# An antibody Fv against a DUF190 protein

The target was a DUF190 domain-containing protein from Nitrososphaerota: MQMDCGSFKIKKLKNSLKYYLPRVEGYLEVIKQLSAEFQGMSLIEFDGYFENKIEPAKYVMAEVHLDILDENKIIEQANCIRTQLNQKSLAIQINNELILVDGN

The starting Fv, numbered sequentially along each chain, was: VH: EVQLVQSGAEVKKPGSSVKVSCKASGGNFSKDATSWVRQAPGQGLEWMGVIIPSEDIINYAQKFQGRVTITADESTSTAYMELSSLRSEDTAVYYCARASDDTDSIAELLYWGQGTLVTVSS VL: NFMLTQPHSVSESPGKTVTISCTRSSGNIRSTSVQWYQQRPGSAPTTVIYDNNKRPSGVPDRFSGSIDSSSNSASLTISGLKTEDEADYYCQSATLDISNFVFGGGTKLTVL

Predicted structure:
Amino acid sequence: MQMDCGSFKIKKLKNSLKYYLPRVEGYLEVIKQLSAEFQGMSLIEFDGYFENKIEPAKYVMAEVHLDILDENKIIEQANCIRTQLNQKSLAIQINNELILVDGN
Amino acid sequence: EVQLVQSGAEVKKPGSSVKVSCKASGGNFSKDATSWVRQAPGQGLEWMGVIIPSEDIINYAQKFQGRVTITADESTSTAYMELSSLRSEDTAVYYCARASDDTDSIAELLYWGQGTLVTVSS
Amino acid sequence: NFMLTQPHSVSESPGKTVTISCTRSSGNIRSTSVQWYQQRPGSAPTTVIYDNNKRPSGVPDRFSGSIDSSSNSASLTISGLKTEDEADYYCQSATLDISNFVFGGGTKLTVL
């Protein structure tokens, strides 16, 4: 019996965006806020060293894919997230470029 | 200055399809994003989708996924919206709306067509 | 996804000032730009504010837009109200991934 898989369409999502969120107080609210912006989001928990720290910190990486990417708006959002999580720095990745958003 | 002129009113039966046109003059049709927005009688505005012809980008609102098809003909500077499997609740005025190069975002709808009334009656 | 909530109706006298609010339910009002549309009865919408506070050509400067991050809201302010300002007003923004443009429920402005 020969399988007919039918016709299909594809949609390519040209851009990737990753948020590296420390799992500190408020991070679940940040994830909820991000979910309001994106149709799909993958979450991967990990432990990581950041900026020569003595011990690893707990993180969650939130990854999204999208067609249209406004880098300035994403960086502004990342700064709001950094402030909301009371962090001096927050890392995001846009495609192949890691961006560190630092406070004053 | 951008102007958007839509095709005329249509009366359709349930289960059929409708295709509304939106002819643009001015601006850069290929680079400008064109959105489709509908408004049922006495109701608010509801986004259906967007097309950017030069980027081959088409996004549909989840509610209309599978029923709506948005296309563009760059040679005539005309965008089209086709809605299939029509139901009585699809009775609405359908608008095209356009962002331009002058805006920072395709979501900034600066110019609006006059609207096309589609009536679906059984 | 998120919702934008507007008051159902507002009214004010000619010459006075009215403010129409638009509150975002989830995420940050500043994630994408906020637009305001005016729709007179029987007419297509027209844009009175885009990118939070910018006016298209031909829109009088008595129309202004603002953002209040602390209340997660946007506002349309119309000063020097005229009877011709009587219309429905919609706020609108988008998800950051542009998968959805979200309109507020609309506000009927009555000028008495």

Every structure and outcome here came from computation, and none was measured.

## The rim of the interface

The first round combined heavy-chain Ile52→Val with light-chain Arg30→Gly and Ile98→Ser. This variant was predicted to bind about as well as the starting design, which remained the baseline. Positions 52 and 30 lost glancing contacts with target Ile68 and Lys73, respectively, and Ser98 only brushed Ile68, where isoleucine had packed. Apparently those contacts contributed little.

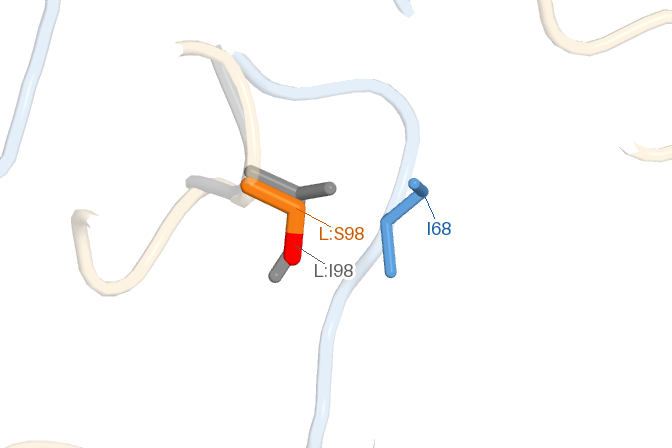
Light-chain Ile98→Ser beside target Ile68, with the old side chain gray, the new one orange and the target blue. In every panel, a dashed line is a polar contact in that particular model; some don't hold up in repeat predictions, and the text doesn't count them.

The binder with light-chain Ser26→Glu was expected to bind about as avidly as the baseline. Serine had grazed target Lys32 and Ala36, and glutamate formed a salt bridge with Lys32. Such a bridge may only repay the cost of shedding water, and it was not kept.

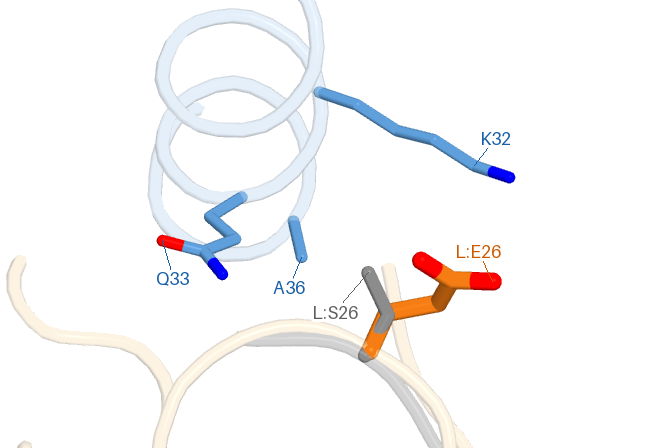
Light-chain Ser26→Glu with target Lys32, Gln33 and Ala36.

## The light-chain loops around target Glu37 to Gln39

With heavy-chain Ile52→Trp and light-chain Asp97→Asn introduced, predicted affinity fell sharply. Ile52 had scarcely reached target Ile68, but Asp97, in CDR-L3, had been deeply engaged. It paired backbones with target Glu37, lay against Phe38 and Leu66, and hydrogen-bonded to the Gln39 backbone. The variant could not be placed reliably, so either the added bulk or the lost charge could have been responsible.

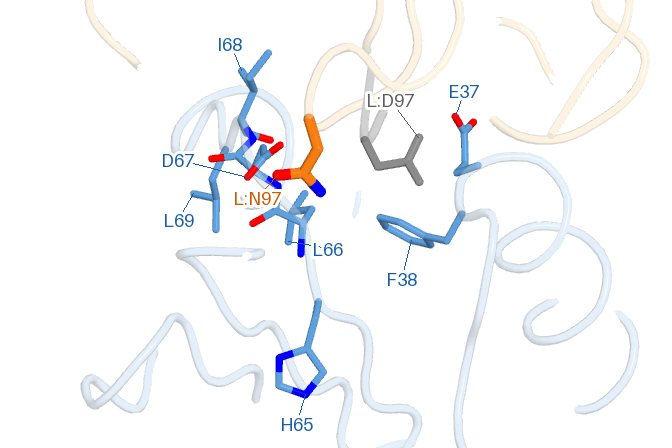
Light-chain Asp97→Asn, laid onto the earlier design's pose, near target Glu37, Phe38 and Leu66.

The light-chain Ser99→Gly variant was predicted to bind worse. Serine had rested against target Gln39, and with glycine no dependable binding arrangement emerged. Removing the side chain may have cost that contact and loosened CDR-L3.

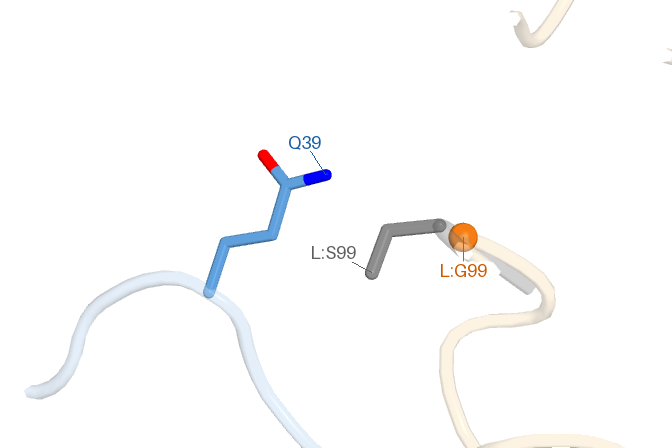
Light-chain Ser99→Gly beside target Gln39.

With light-chain Ser33→Thr and Ser99→Thr, the binder was expected to hold the target about as avidly as the baseline. Position 33 still only skimmed target Lys73, while Thr99 kept the packing against Gln39 and added a hydrogen bond to it. Threonine seemed to fit, but neither substitution went forward.

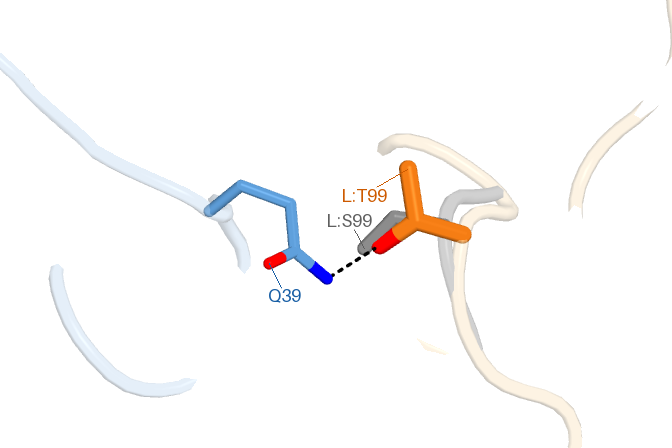
Light-chain Ser99→Thr beside target Gln39.

When light-chain Asn28→Arg, Thr32→Asp and Asp97→Arg came in, computed affinity dropped steeply. Asn28 had lightly touched target Glu37 and Cys80, as Thr32 had Lys73. There was no trustworthy complex to inspect, but a long, positive arginine in the closely fitted place of Asp97 was a plausible culprit.

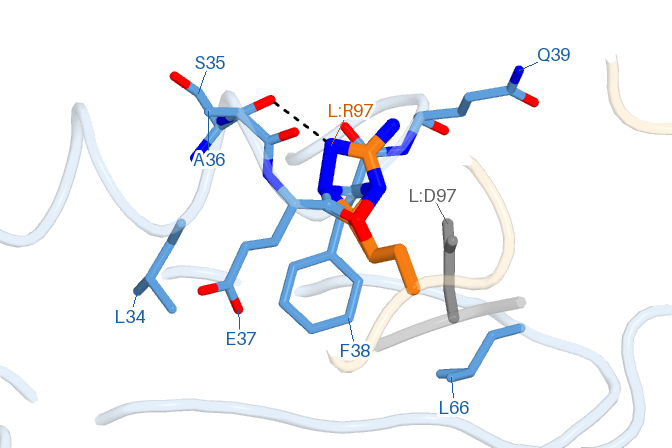
Light-chain Asp97→Arg with target Leu34 through Gln39 and Leu66.

The variant pairing light-chain Asp97→Ser with Ser99→Asn was predicted to bind worse. Both original residues had engaged target Gln39, Asp97 through its backbone. The new contacts were uncertain, so a weakened hold on that loop was only an inference, and either substitution might have caused it.

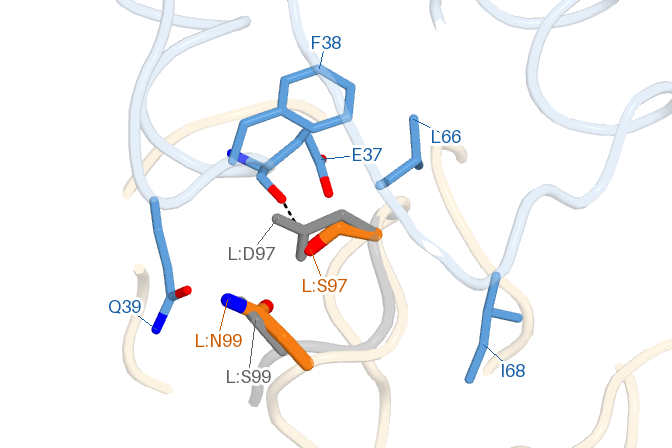
Light-chain Asp97→Ser and Ser99→Asn near target Glu37, Phe38, Gln39 and Leu66.

The binder with light-chain Arg30→Lys, Ser31→Val and Leu96→Val was expected to bind about as avidly as the baseline. Lys30 made no lasting contact, and Val31 traded a hydrogen bond with target Glu37 for packing against Gln77. Val96 held on to target Glu37 and Phe38 and gained a backbone pairing with Glu37, but lost Ile74 and Gln77. The gains and losses may have cancelled, and the starting design stayed.

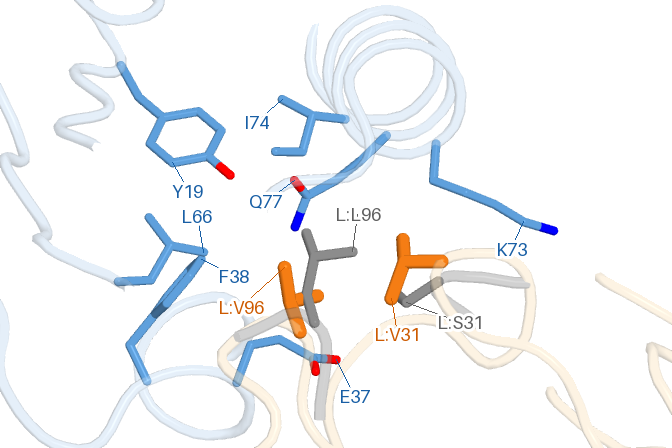
Light-chain Leu96→Val and Ser31→Val near target Glu37, Phe38, Ile74 and Gln77.

## Both chains around target Ile68 and Lys73

With heavy-chain Asn59→Tyr and Asp104→Ser introduced, predicted affinity rose, giving a new baseline. In CDR-H2, position 59 exchanged a hydrogen bond to target Lys11 for faint contacts with Lys11, Gln39, Asp67 and Ile68. In CDR-H3, position 104 still just grazed target Asp70, while light-chain Asn28 gained a backbone hydrogen bond to target Glu37. These contacts did not clearly explain the gain, though removing a negative charge near Asp70 may have helped.

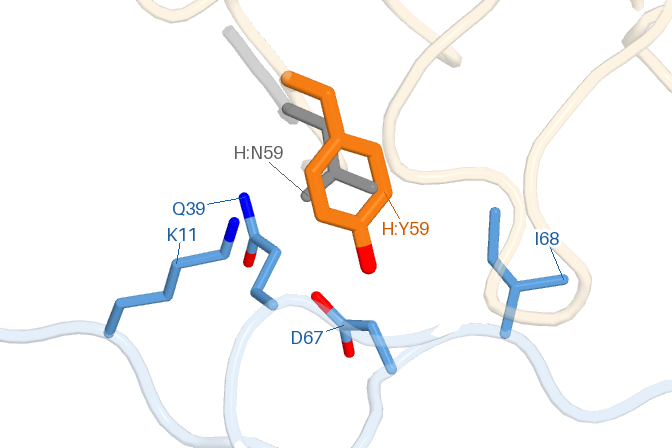
Heavy-chain Asn59→Tyr with target Lys11, Gln39, Asp67 and Ile68.

The light-chain Ile98→Tyr variant was predicted to bind far better, and it became the baseline. Isoleucine had packed against target Ile68 alone. Tyrosine kept that contact, extended onto Asp70 and hydrogen-bonded to it. Here a single substitution earned the credit, probably because its ring suited the hydrophobic isoleucine while its hydroxyl suited the acid beyond.

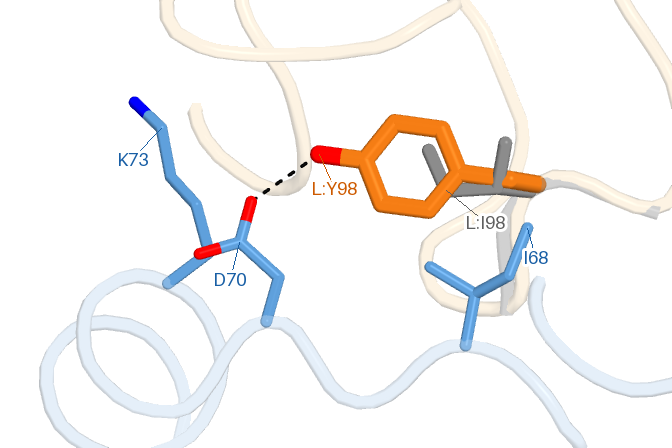
Light-chain Ile98→Tyr with target Ile68, Asp70 and Lys73.

With light-chain Thr32→Asn, Ser33→Thr and Ser99→Thr, binding was expected to be about as avid as before. Asn32 settled against target Lys73, Thr33 still only brushed it, and Thr99 again hydrogen-bonded to Gln39. Meanwhile light-chain Asn28 and Asp97 lost their backbone hydrogen bonds to target Glu37, perhaps offsetting the gains. The baseline stood.

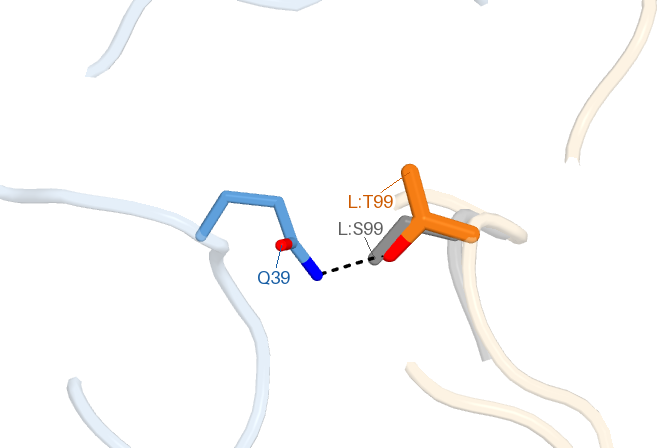
Light-chain Ser99→Thr next to target Gln39.

The next round brought heavy-chain Tyr59→Asn with light-chain Tyr98→Glu and Asn100→Val, and modelled affinity fell. Tyr59, which in this baseline hydrogen-bonded to target Asp67, gave way to an asparagine bonded to Lys11. Position 100 went from no steady contact to skimming target Gln39. Glu98 still lay against target Ile68, but replaced the hydrogen bond to Asp70 with a nearby like charge, a likely source of repulsion.

The changes spread further. Light-chain Asn1 lost its backbone pairing with target Ala36, and light-chain Asp97 lost its bonds to the target's Glu37 and Gln39 backbones, though it found another to Gln39.

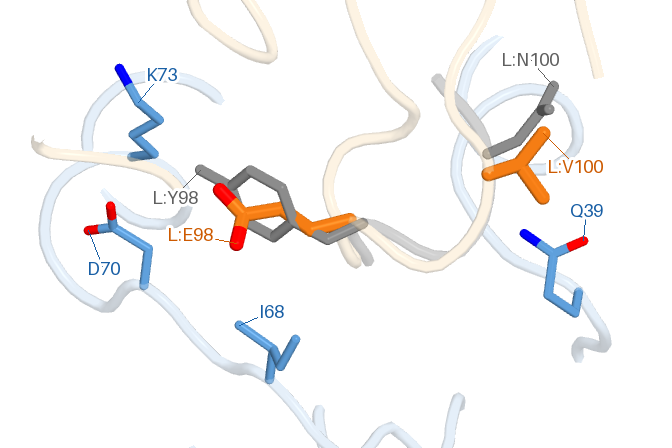
Light-chain Tyr98→Glu and Asn100→Val with target Gln39, Ile68, Asp70 and Lys73.

The variant with heavy-chain Ile57→Tyr and light-chain Thr95→Asn and Leu96→His was predicted to bind far worse. Ile57 had leaned on target Asp67 and Ile68, and Thr95 on Glu37. Leu96 had nestled among target Glu37, Phe38, Lys73, Ile74 and Gln77. A polar histidine might have suited that partly hydrophobic patch poorly, but the substitutions came together and yielded no reliable structure.

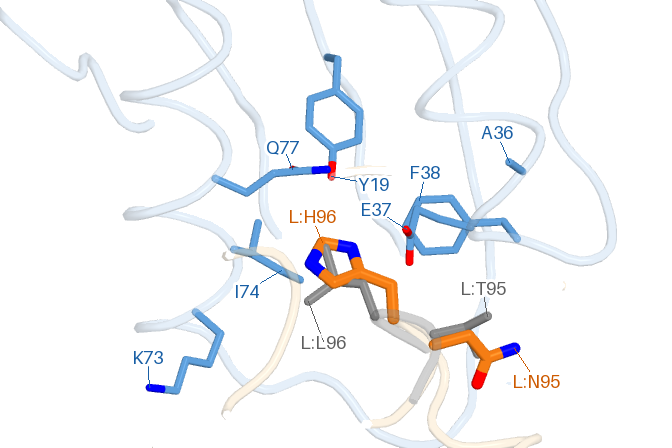
Light-chain Leu96→His and Thr95→Asn near target Glu37, Phe38, Ile74 and Gln77.

The binder with light-chain Thr32→Asn alone was expected to bind about as avidly as the baseline. Asparagine turned a glancing contact with target Lys73 into packing, while light-chain Asn28 lost its backbone bond to target Glu37. It looked like an even trade and was not retained.

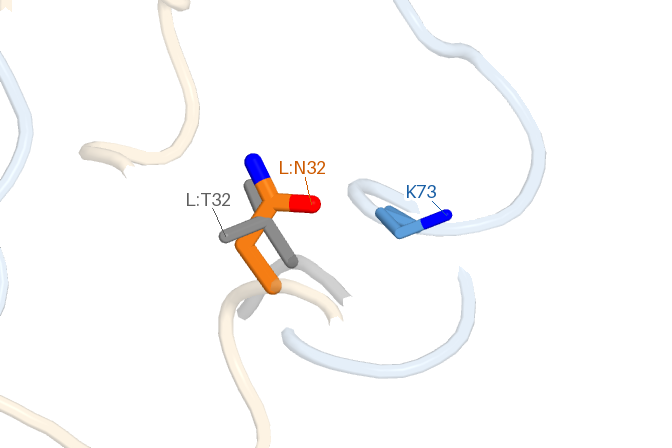
Light-chain Thr32→Asn beside target Lys73.

## CDR-L3 and the neighboring heavy-chain loops

With heavy-chain Tyr59→Asn and Ile106→Val and light-chain Ser99→Thr introduced, predicted affinity rose, and all three entered the baseline. Asn59 hydrogen-bonded to target Lys11 as well as to tyrosine's partner, Asp67, and the backbone of heavy-chain Ile58 also reached Lys11. Val106 packed against target Ile68, which Ile106 had by then only grazed, and Thr99 added its hydrogen bond to Gln39.

Together these gains apparently outweighed the loss of the backbone bonds from light-chain Asn28 and Asp97 to target Glu37. No single substitution could claim the credit, and position 59 had now changed in both directions in improving rounds.

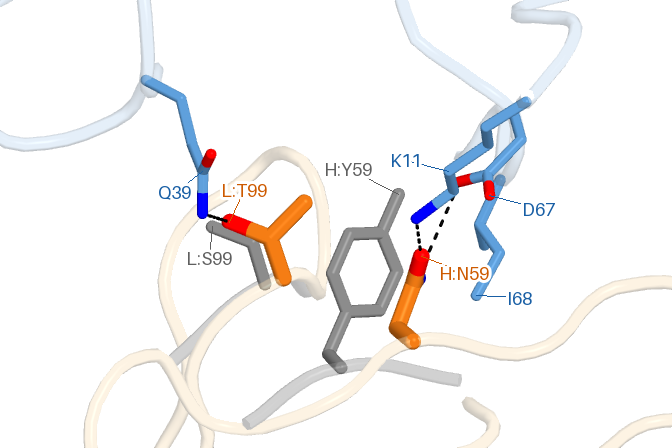
Heavy-chain Tyr59→Asn and light-chain Ser99→Thr with target Lys11, Gln39, Asp67 and Ile68.

The light-chain Ser33→Gly, Ala94→Leu and Tyr98→Glu variant was predicted to bind far worse. Positions 33 and 94 stayed in marginal contact with target Lys73 and Glu37, respectively. Glu98 again kept target Ile68 but set acid beside acid at Asp70. Light-chain Asp97 regained its backbone pairing with target Glu37, yet heavy-chain Ile52 and Asn59 lost their holds on target Ile68 and Asp67. The recurring charge conflict made Glu98 the leading suspect, though it was never tested alone.

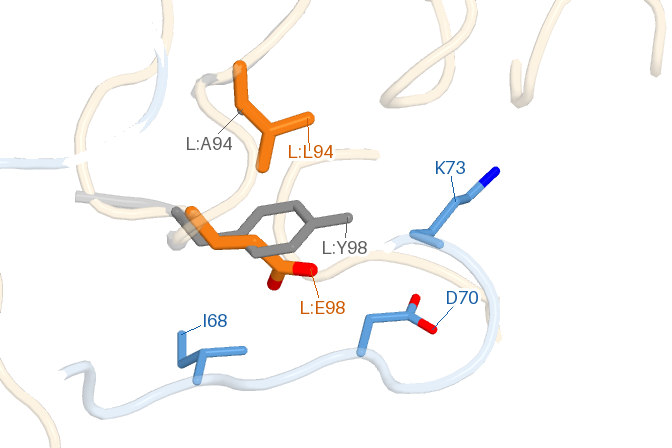
Light-chain Tyr98→Glu and Ala94→Leu with target Ile68, Asp70 and Lys73.

The binder with light-chain Asp97→Thr was expected to bind far less avidly than the baseline. Threonine still rested against target Phe38 and Leu66 but lost the hydrogen bond to the Gln39 backbone. Light-chain Leu96 also came away from target Phe38 and Gln77, and light-chain Thr99 lost its bond to Gln39. This suggested that aspartate, a good acceptor for a backbone amide, had anchored its neighbors too, which fitted every earlier loss involving position 97.

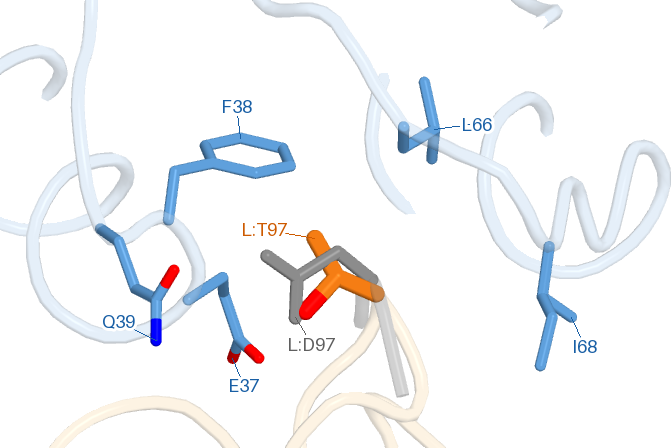
Light-chain Asp97→Thr near target Glu37, Phe38, Gln39 and Leu66.

## The whole interface

The best design carried heavy-chain Asp104→Ser and Ile106→Val with light-chain Ile98→Tyr and Ser99→Thr, and was predicted to bind far better than the start. Its sequence was: VH: EVQLVQSGAEVKKPGSSVKVSCKASGGNFSKDATSWVRQAPGQGLEWMGVIIPSEDIINYAQKFQGRVTITADESTSTAYMELSSLRSEDTAVYYCARASDDTSSVAELLYWGQGTLVTVSS VL: NFMLTQPHSVSESPGKTVTISCTRSSGNIRSTSVQWYQQRPGSAPTTVIYDNNKRPSGVPDRFSGSIDSSSNSASLTISGLKTEDEADYYCQSATLDYTNFVFGGGTKLTVL

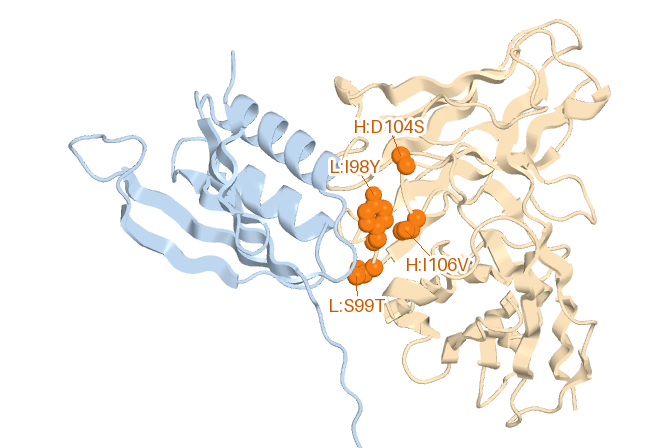
The whole final complex, with the target pale blue, the binder pale orange and side chains differing from the start as orange spheres.

So what did this target want? Above all, the predictions favored a particular CDR-L3. Light-chain position 96 suited an aliphatic side chain against target Phe38, and 97 an aspartate for the Gln39 backbone. Light-chain 98 did best with a tyrosine spanning target Ile68 and Asp70, and 99 with a small hydroxyl side chain beside Gln39.

In the favored design, heavy-chain Ile52, Ile57 and Val106 gave target Ile68 aliphatic cover, heavy-chain Asn59 offered hydrogen bonds to target Lys11 and Asp67, and a neutral heavy-chain Ser104 sat near target Asp70. Light-chain Arg24 and Ser31 supplied a salt bridge and a hydrogen bond to target Glu37. None of these supporting roles was isolated.

The predictions argued against replacing light-chain Asp97 or putting glycine at 99. Less directly, they disfavored an acid at light-chain 98, histidine at light-chain 96 and large aromatics at heavy-chain 52 or 57. Extra contacts with target Lys32 or Lys73 brought no predicted gain.